The target is a DUF4433 domain-containing protein from the FCB group.

Target sequence: MNLYHISNTPGIKLFEPRPAPSRSGAEGSMVWAIDREHLPNYLLPRDCPRVTFKQTEQSKGEDVERLIGSTTAERIIVVESGWVERILVEQIVLYTFDPAPFKLQDEGAGYWVSLEAVAPIAEEQILSPLTRLLQENVELRITPSLWQLREAVADSSLQFSIIRMGNAAPPPKGFISKYPVPT

Starting minibinder sequence: MSEEEIKKAFKAALKKVEVSEKARKALLESEIFKDNPEYVVVEVNGKKVKLSKDEFLKAISSPNVRLRLIKE

The predicted pose of the binder on its target:
């Protein structure tokens, strides 16, 4: 199995360990990578806020009916309508890693980490993240605001990821969340 | 919802879509339209439709839209 890393920077020949973002729960310096199952969560501009979810064997039928509905897509990815411009114009770079130096950090999120510097085994410039995302078995959903969806998804039995919410449109007036987001 | 109803909803949202010429050109040059420069076949809200570039742009800019690419 291969592991992956999405970057804005082409031509990286060696990934050096770096301090993890505080929200990851990881300590120390590391090179992080994502497994193939979770890669579609990252096929968007780096800063684009997104809420993603899929059914698992443990998911309750009511959550599937309410949040997924009748689609046969493996994964749902939801973005805000205000990000259309950036989704269309921003490019990303997909790096591929051999898994050997990596250890599984978070199985549910598909995070793997290496404490050592890692040279990628492949590099691909993705000129259209939107195209690449839609080539995956995904359904893209557009919403003016992610905040209500985030609440519903976080309250559900689905597998989910909530990414870059600090860049989301402001929450509606009077919005109160049961699930505070680390900033 | 029929193809005609879907396209009518996109027209109603037309004045709310503001993207740069750079974004429109990026869509034109994307692999989404590589097989046919005039349209792409997608599933919108569960219905198989052919969308022009302008219609596709309106779809991804519209609220409550669900979009999948149709693999041929």
């Amino acid at each position: 199995m291969n592991l992956y890393h999405i970057s804005n920077t082409p031509g990286i020949k060696l990934f050096e360990p770096r301090p993890a973002p505080s929200r990851s729960g990881a300590e120390g310096s590391m090179v992080w990578a994502i497994d193939r199952e979770h890669l579609p969560n990252y096929l968007l501009p780096r800063d684009c806020p997104r809420v993603t979810f899929k059914q698992t064997e443990q998911s309750k039928g009511e959550d599937v009916e309410r949040l997924i509905g009748s689609t046969t897509a493996e994964r749902i990815i939801v973005v805000e309508s205000g990000w259309v411009e950036r989704i269309l114009v921003e490019q990303i770079v997909l790096y591929t890693f051999d898994p050997a130096p990596f250890k599984l950090q978070d199985e549910g999120a598909g995070y793997w980490v290496s404490l050592e510097a890692v040279a990628p085994i492949a590099e691909e410039q993705i000129l259209s993240p939107l195209t690449r995302l839609l080539q995956e078995n995904v359904e893209l959903r557009i919403t003016p605001s992610l905040w209500q969806l985030r609440e519903a998804v976080a309250d559900s039995s689905l597998q989910f990821s909530i990414i870059r919410m600090g860049n989301a449109a402001p929450p509606p007036k009077g919005f109160i969340s049961k699930y505070p987001v680390p900033t | 919802m029929s193809e005609e109803e879907i396209k009518k909803a996109f027209k109603a949202a037309l004045k709310k879509v503001e993207v740069s010429e750079k974004a429109r050109k990026a869509l034109l040059e994307s692999e989404i339209f590589k097989d046919n420069p005039e349209y792409v076949v997608v599933e919108v809200n569960g219905k198989k439709v052919k969308l022009s570039k302008d219609e596709f742009l309106k779809a991804i800019s519209s609220p409550n839209v669900r979009l999948r690419l149709i693999k041929e």

All structures and binding outcomes described here are predicted by computation rather than measured.

## Step 1: positions 26, 61, 66 and 67

The binder receives four changes: A to P at position 26, S to R at 61, R to I at 66 and L to E at 67. Predicted binding gets much worse, and no reliable complex emerges. Originally, the binder's strand residue L67 makes a backbone hydrogen bond with target L140, while R66 rests against target E139 and R141. A charge beside a hydrophobic surface, or proline within a helix, could be responsible.

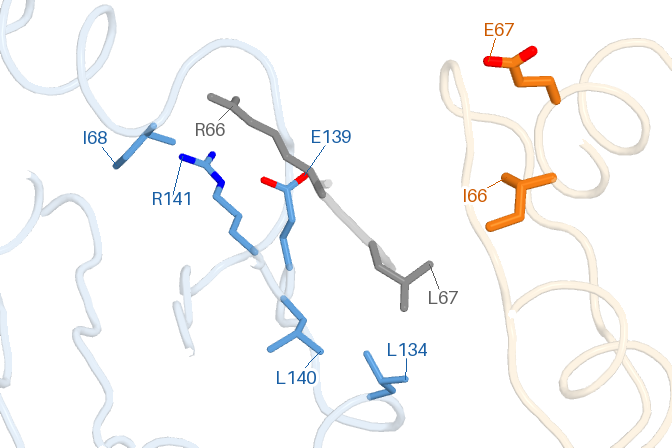
L to E at 67 and R to I at 66, overlaid on the earlier pose near target E139, L140 and R141, with old side chains gray, new ones orange and target residues blue. In every panel, a dashed line is a polar contact in that particular model; only those that persist from model to model count as bonds in the text.

## Step 2: positions 60, 65, 66 and 67

With I to S at position 60, V to L at 65, R to K at 66 and L to I at 67, modelled binding worsens sharply. The variant has no dependable pose. In the incumbent, still the starting design, I60 extends from the third helix onto target V84 and L88. Small, polar serine may leave that greasy patch uncovered, though the strand changes could also contribute.

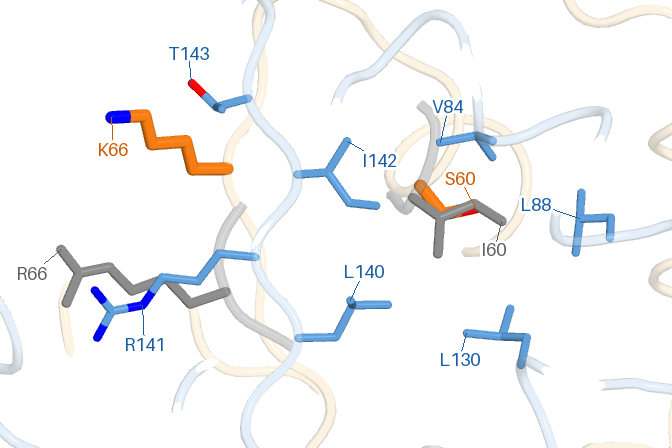
I to S at 60 and R to K at 66, with target V84, L88 and R141.

## Step 3: positions 65, 67, 68 and 71

Introducing V to T at position 65, L to K at 67, R to K at 68 and K to L at 71 is expected to lower binding greatly. The complex is again too uncertain to interpret. In the incumbent, binder residues 65 and 67 pair through their backbones with target I142 and L140, so polar side chains here may be poorly accommodated. Hydrogen bonds from the binder's R68 and K71 are also at stake.

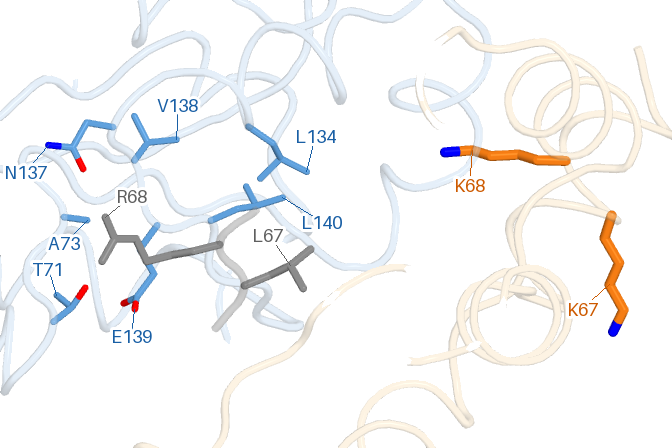
R to K at 68 and L to K at 67, overlaid on the earlier pose near target N137, E139 and L140.

## Step 4: positions 61, 63, 65 and 67

The variant with S to F at position 61, P to G at 63, V to I at 65 and L to I at 67 is predicted to bind better, and becomes the incumbent. Where serine only grazed the target, F61 covers target V84, E85 and L88. Both new isoleucines retain the backbone hydrogen bonds and add side-chain packing, against target I142 and L140 respectively. In the loop, G63 gives up proline's firmer contact with target P144. Broader hydrophobic burial plausibly explains the gain, although no single change can be credited.

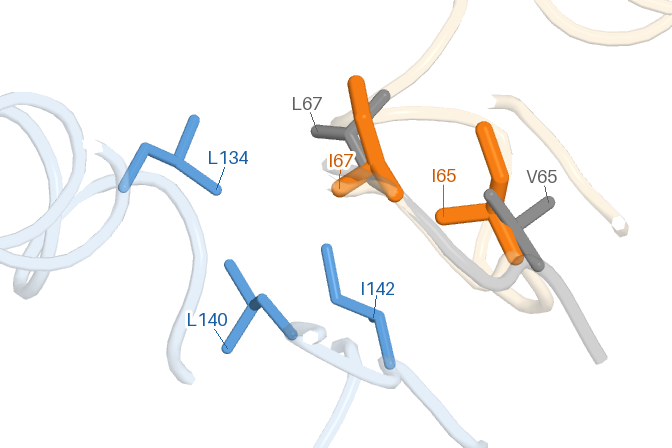
L to I at 67 and V to I at 65, with target L134, L140 and I142.

## Step 5: positions 5 and 68

With E to D at position 5 and R to K at 68, the variant looks neither stronger nor weaker in the model, and the incumbent stays. Position 5 makes no lasting target contact. Lysine at 68 loses arginine's hydrogen bond to target N137 but keeps the one to T72 and still lies against E139, suggesting that either long, basic side chain serves.

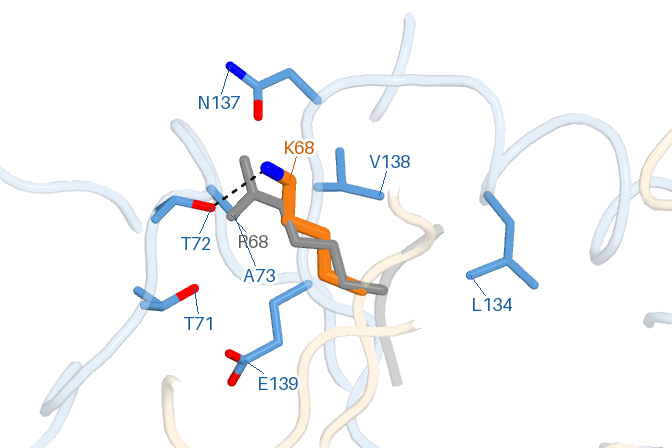
R to K at 68, with target T72, N137 and E139.

## Step 6: positions 56 and 65

After F to I at position 56 and I to S at 65, computed affinity roughly matches the incumbent's, and neither change is kept. The binder's third helix loses contact with target L130 and L134 at position 56. S65 no longer packs against target I142 but preserves the backbone bond, which may matter more. New contacts, including one from binder L27 to target L88, may compensate.

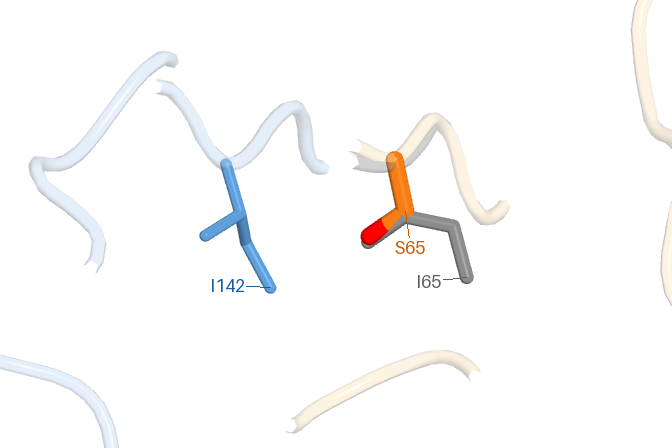
I to S at 65, beside target I142.

## Step 7: positions 23, 30, 66 and 69

For A to I at position 23, S to T at 30, R to H at 66 and L to F at 69, predicted binding gets far worse. No credible pose remains. In the incumbent, A23 sits close to target E85, L88 and V89, and L69 meets target L134 and Q135. Larger side chains might crowd these sites, while histidine at 66 may not reach target E139, but the cause is unresolved.

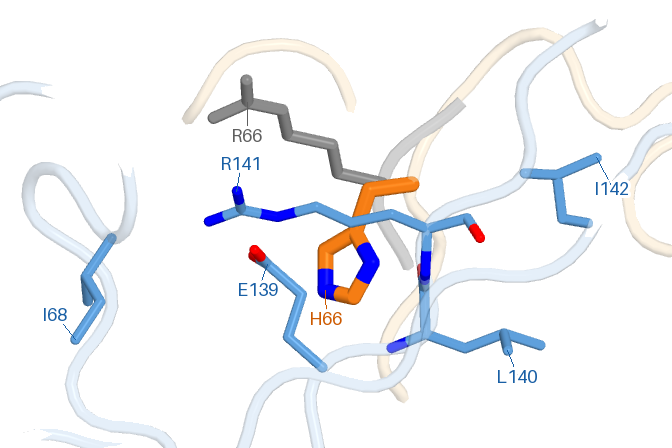
R to H at 66, overlaid on the earlier pose near target E139 and R141.

## Step 8: positions 60, 63, 67 and 69

Modelled binding worsens with I to L at position 60, G to N at 63, I to L at 67 and L to F at 69. L60 keeps target L88 and L130 but loses V84 and I142. L67 stops packing against target L140, and F69 loses target Q135. New hydrogen bonds, including one from N63 to target S81, apparently cannot offset the poorer fit.

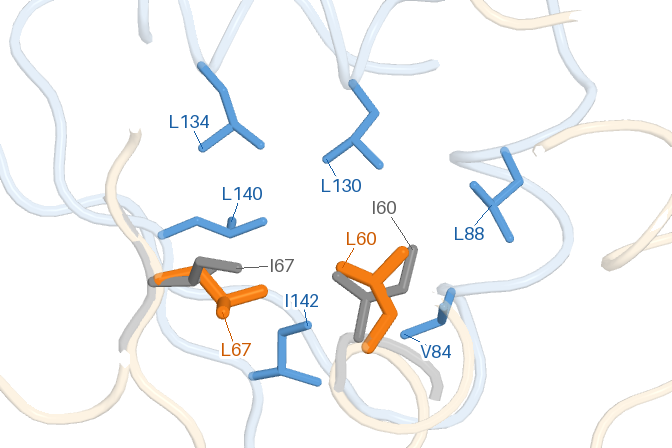
I to L at 60 and at 67, with target V84, L88, L130, L140 and I142.

## Step 9: positions 30 and 61

Introducing S to R at position 30 and F to H at 61 is predicted to lower binding. The loop residue R30 adds contact with target S128 while retaining T131. H61, however, keeps only target V84, releasing E85 and L88. The smaller, more polar ring is the likelier cause.

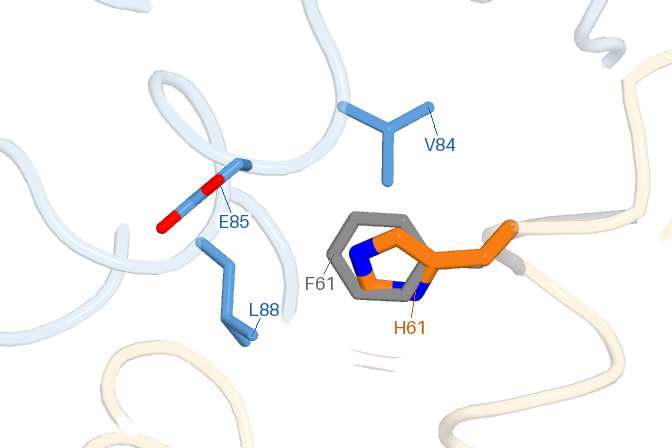
F to H at 61, with target V84, E85 and L88.

## Step 10: positions 60 and 67

Modelled with I to N at position 60 and I to L at 67, the variant seems a much weaker binder. I60 bridges target V84, L88, L130 and I142, whereas polar asparagine holds none of them. L67 keeps its backbone bond but packs against target L134 instead of L140. Losing the hydrophobic bridge probably accounts for much of the decline.

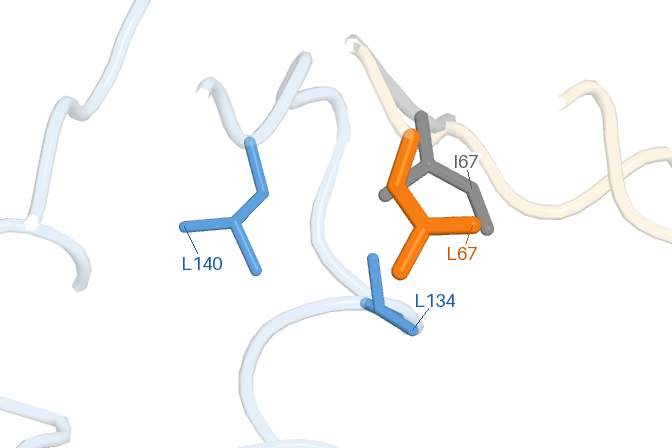
I to L at 67, with target L134 and L140.

## Step 11: positions 56 and 67

The variant with F to K at position 56 and I to L at 67 looks far worse than the incumbent in prediction. It has no trustworthy pose. Isoleucine at 56 was tolerated in step 6, so the difficulty may be lysine's charge beside target L130 and L134, perhaps compounded by poorer packing at 67.

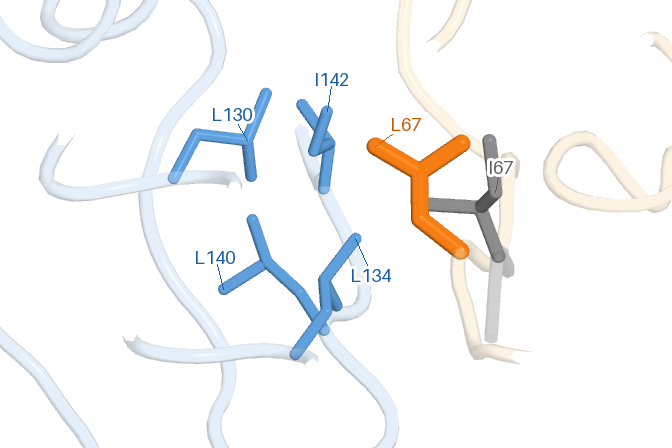
I to L at 67, with target L130, L134, L140 and I142.

## Step 12: positions 29 and 64

With E to D at position 29 and N to L at 64, computed affinity falls steeply. Binder E29 only brushes target L127, and N64 target I142 and T143, so losing these contacts hardly explains the drop. The binder's I60 also loses target L88 and I142, hinting that leucine may distort the loop between helix and strand.

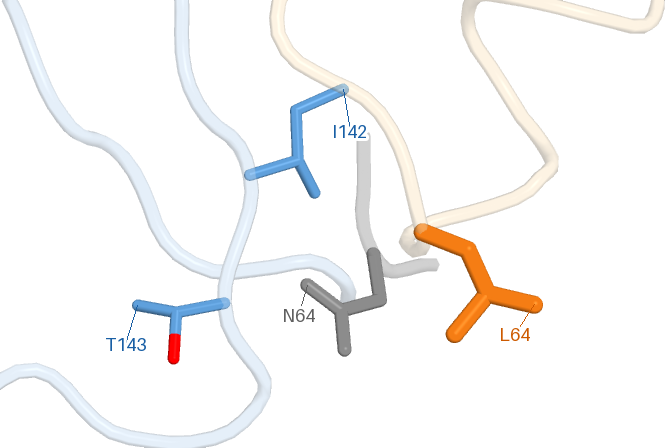
N to L at 64, with target I142 and T143.

## Step 13: positions 60 and 68

As for I to N at position 60 with R to A at 68, predicted binding gets much worse. No reliable complex forms. Asparagine again replaces the central hydrophobic residue, and alanine cannot reproduce arginine's hydrogen bonds to target T72 and N137. Their separate costs are unknown.

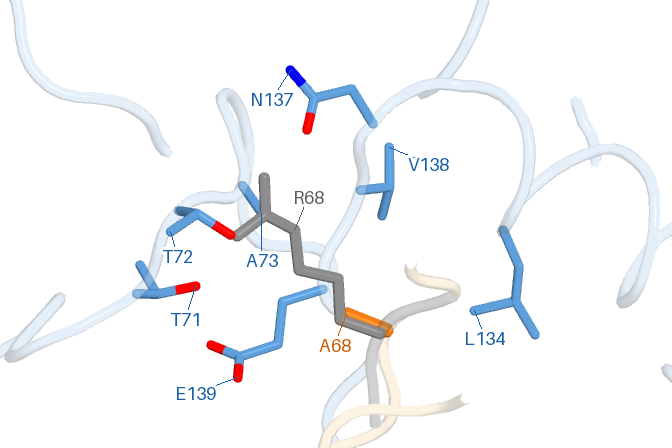
R to A at 68, with target T72, N137 and E139.

## Step 14: positions 23 and 71

With A to P at position 23 and K to R at 71, modelled binding holds, and the incumbent stays. P23 packs against target E85 as binder S20 loses its hydrogen bond to that residue. R71 drops lysine's bond to the backbone of target Q135, but binder E31 gains contact there. These exchanges seem to balance.

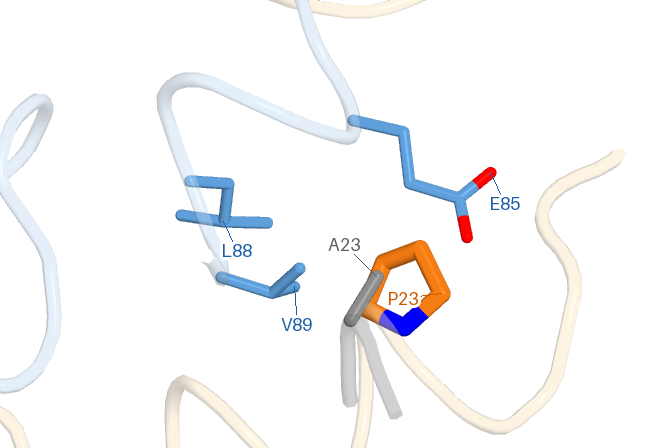
A to P at 23, with target E85, L88 and V89.

## Step 15: positions 27 and 49

Introducing L to I at position 27 and V to I at 49 is expected to raise binding, and this variant becomes the incumbent. In the second helix, I27 skims target L88 and T131, where leucine skimmed only T131. Position 49 has no steady target contact before or after. The contacts do not explain the gain, which might reflect packing within the binder.

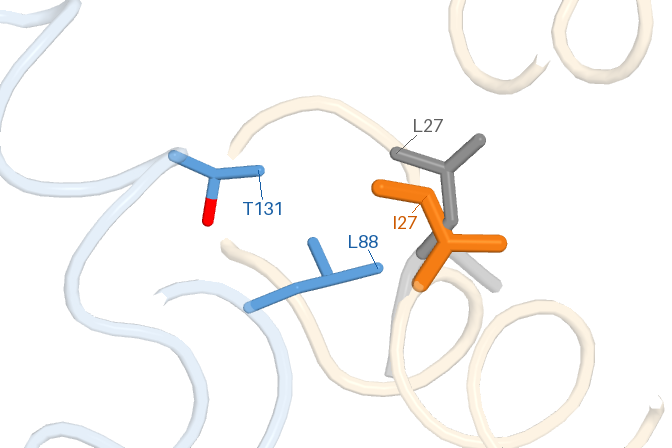
L to I at 27, with target L88 and T131.

## Step 16: positions 23 and 61

Modelled with A to E at position 23 and F to M at 61, the variant seems a far weaker binder. E23 places negative charge beside target E85, whose hydrogen bond with binder S20 disappears. M61 retains only target V84, losing E85 and L88. Repulsion and reduced coverage probably both contribute.

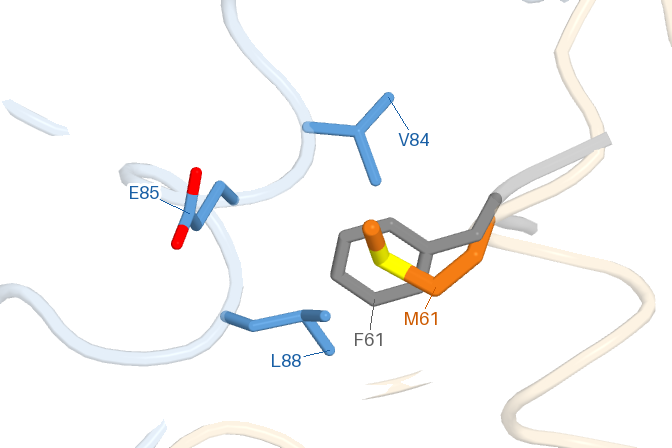
F to M at 61, with target V84, E85 and L88.

## What the target wants

The best design comes from step 15 and also carries the changes of step 4. It is predicted to bind far better than the starting design, through a confidently modelled interface.

Final sequence: MSEEEIKKAFKAALKKVEVSEKARKAILESEIFKDNPEYVVVEVNGKKIKLSKDEFLKAIFSGNIRIRLIKE

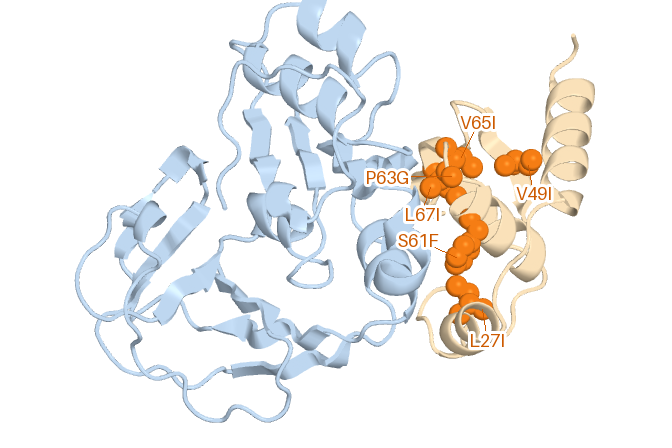
The final complex, with the target pale blue, the binder pale orange and side chains that differ from the start as orange spheres.

The predictions favor a binder that pairs a strand with target L140 and I142 while covering the neighboring hydrophobic surface with a helix. On the helix, they favor isoleucine at 60, bridging target V84, L88, L130 and I142, phenylalanine at 61 over target V84, E85 and L88, and a nonpolar residue at 56. On the strand, they favor isoleucine at 67 and a long, basic residue at 68, near target T72 and E139. Position 65 appears more permissive while its backbone bond survives. Isoleucines at 27 and 49 help as a pair, for reasons that remain unclear.

The features to avoid, inferred from combined changes, are polar residues at 60, charges at 56 or 67, an acid at 23 facing target E85, smaller replacements for F61, and possibly leucine at 64.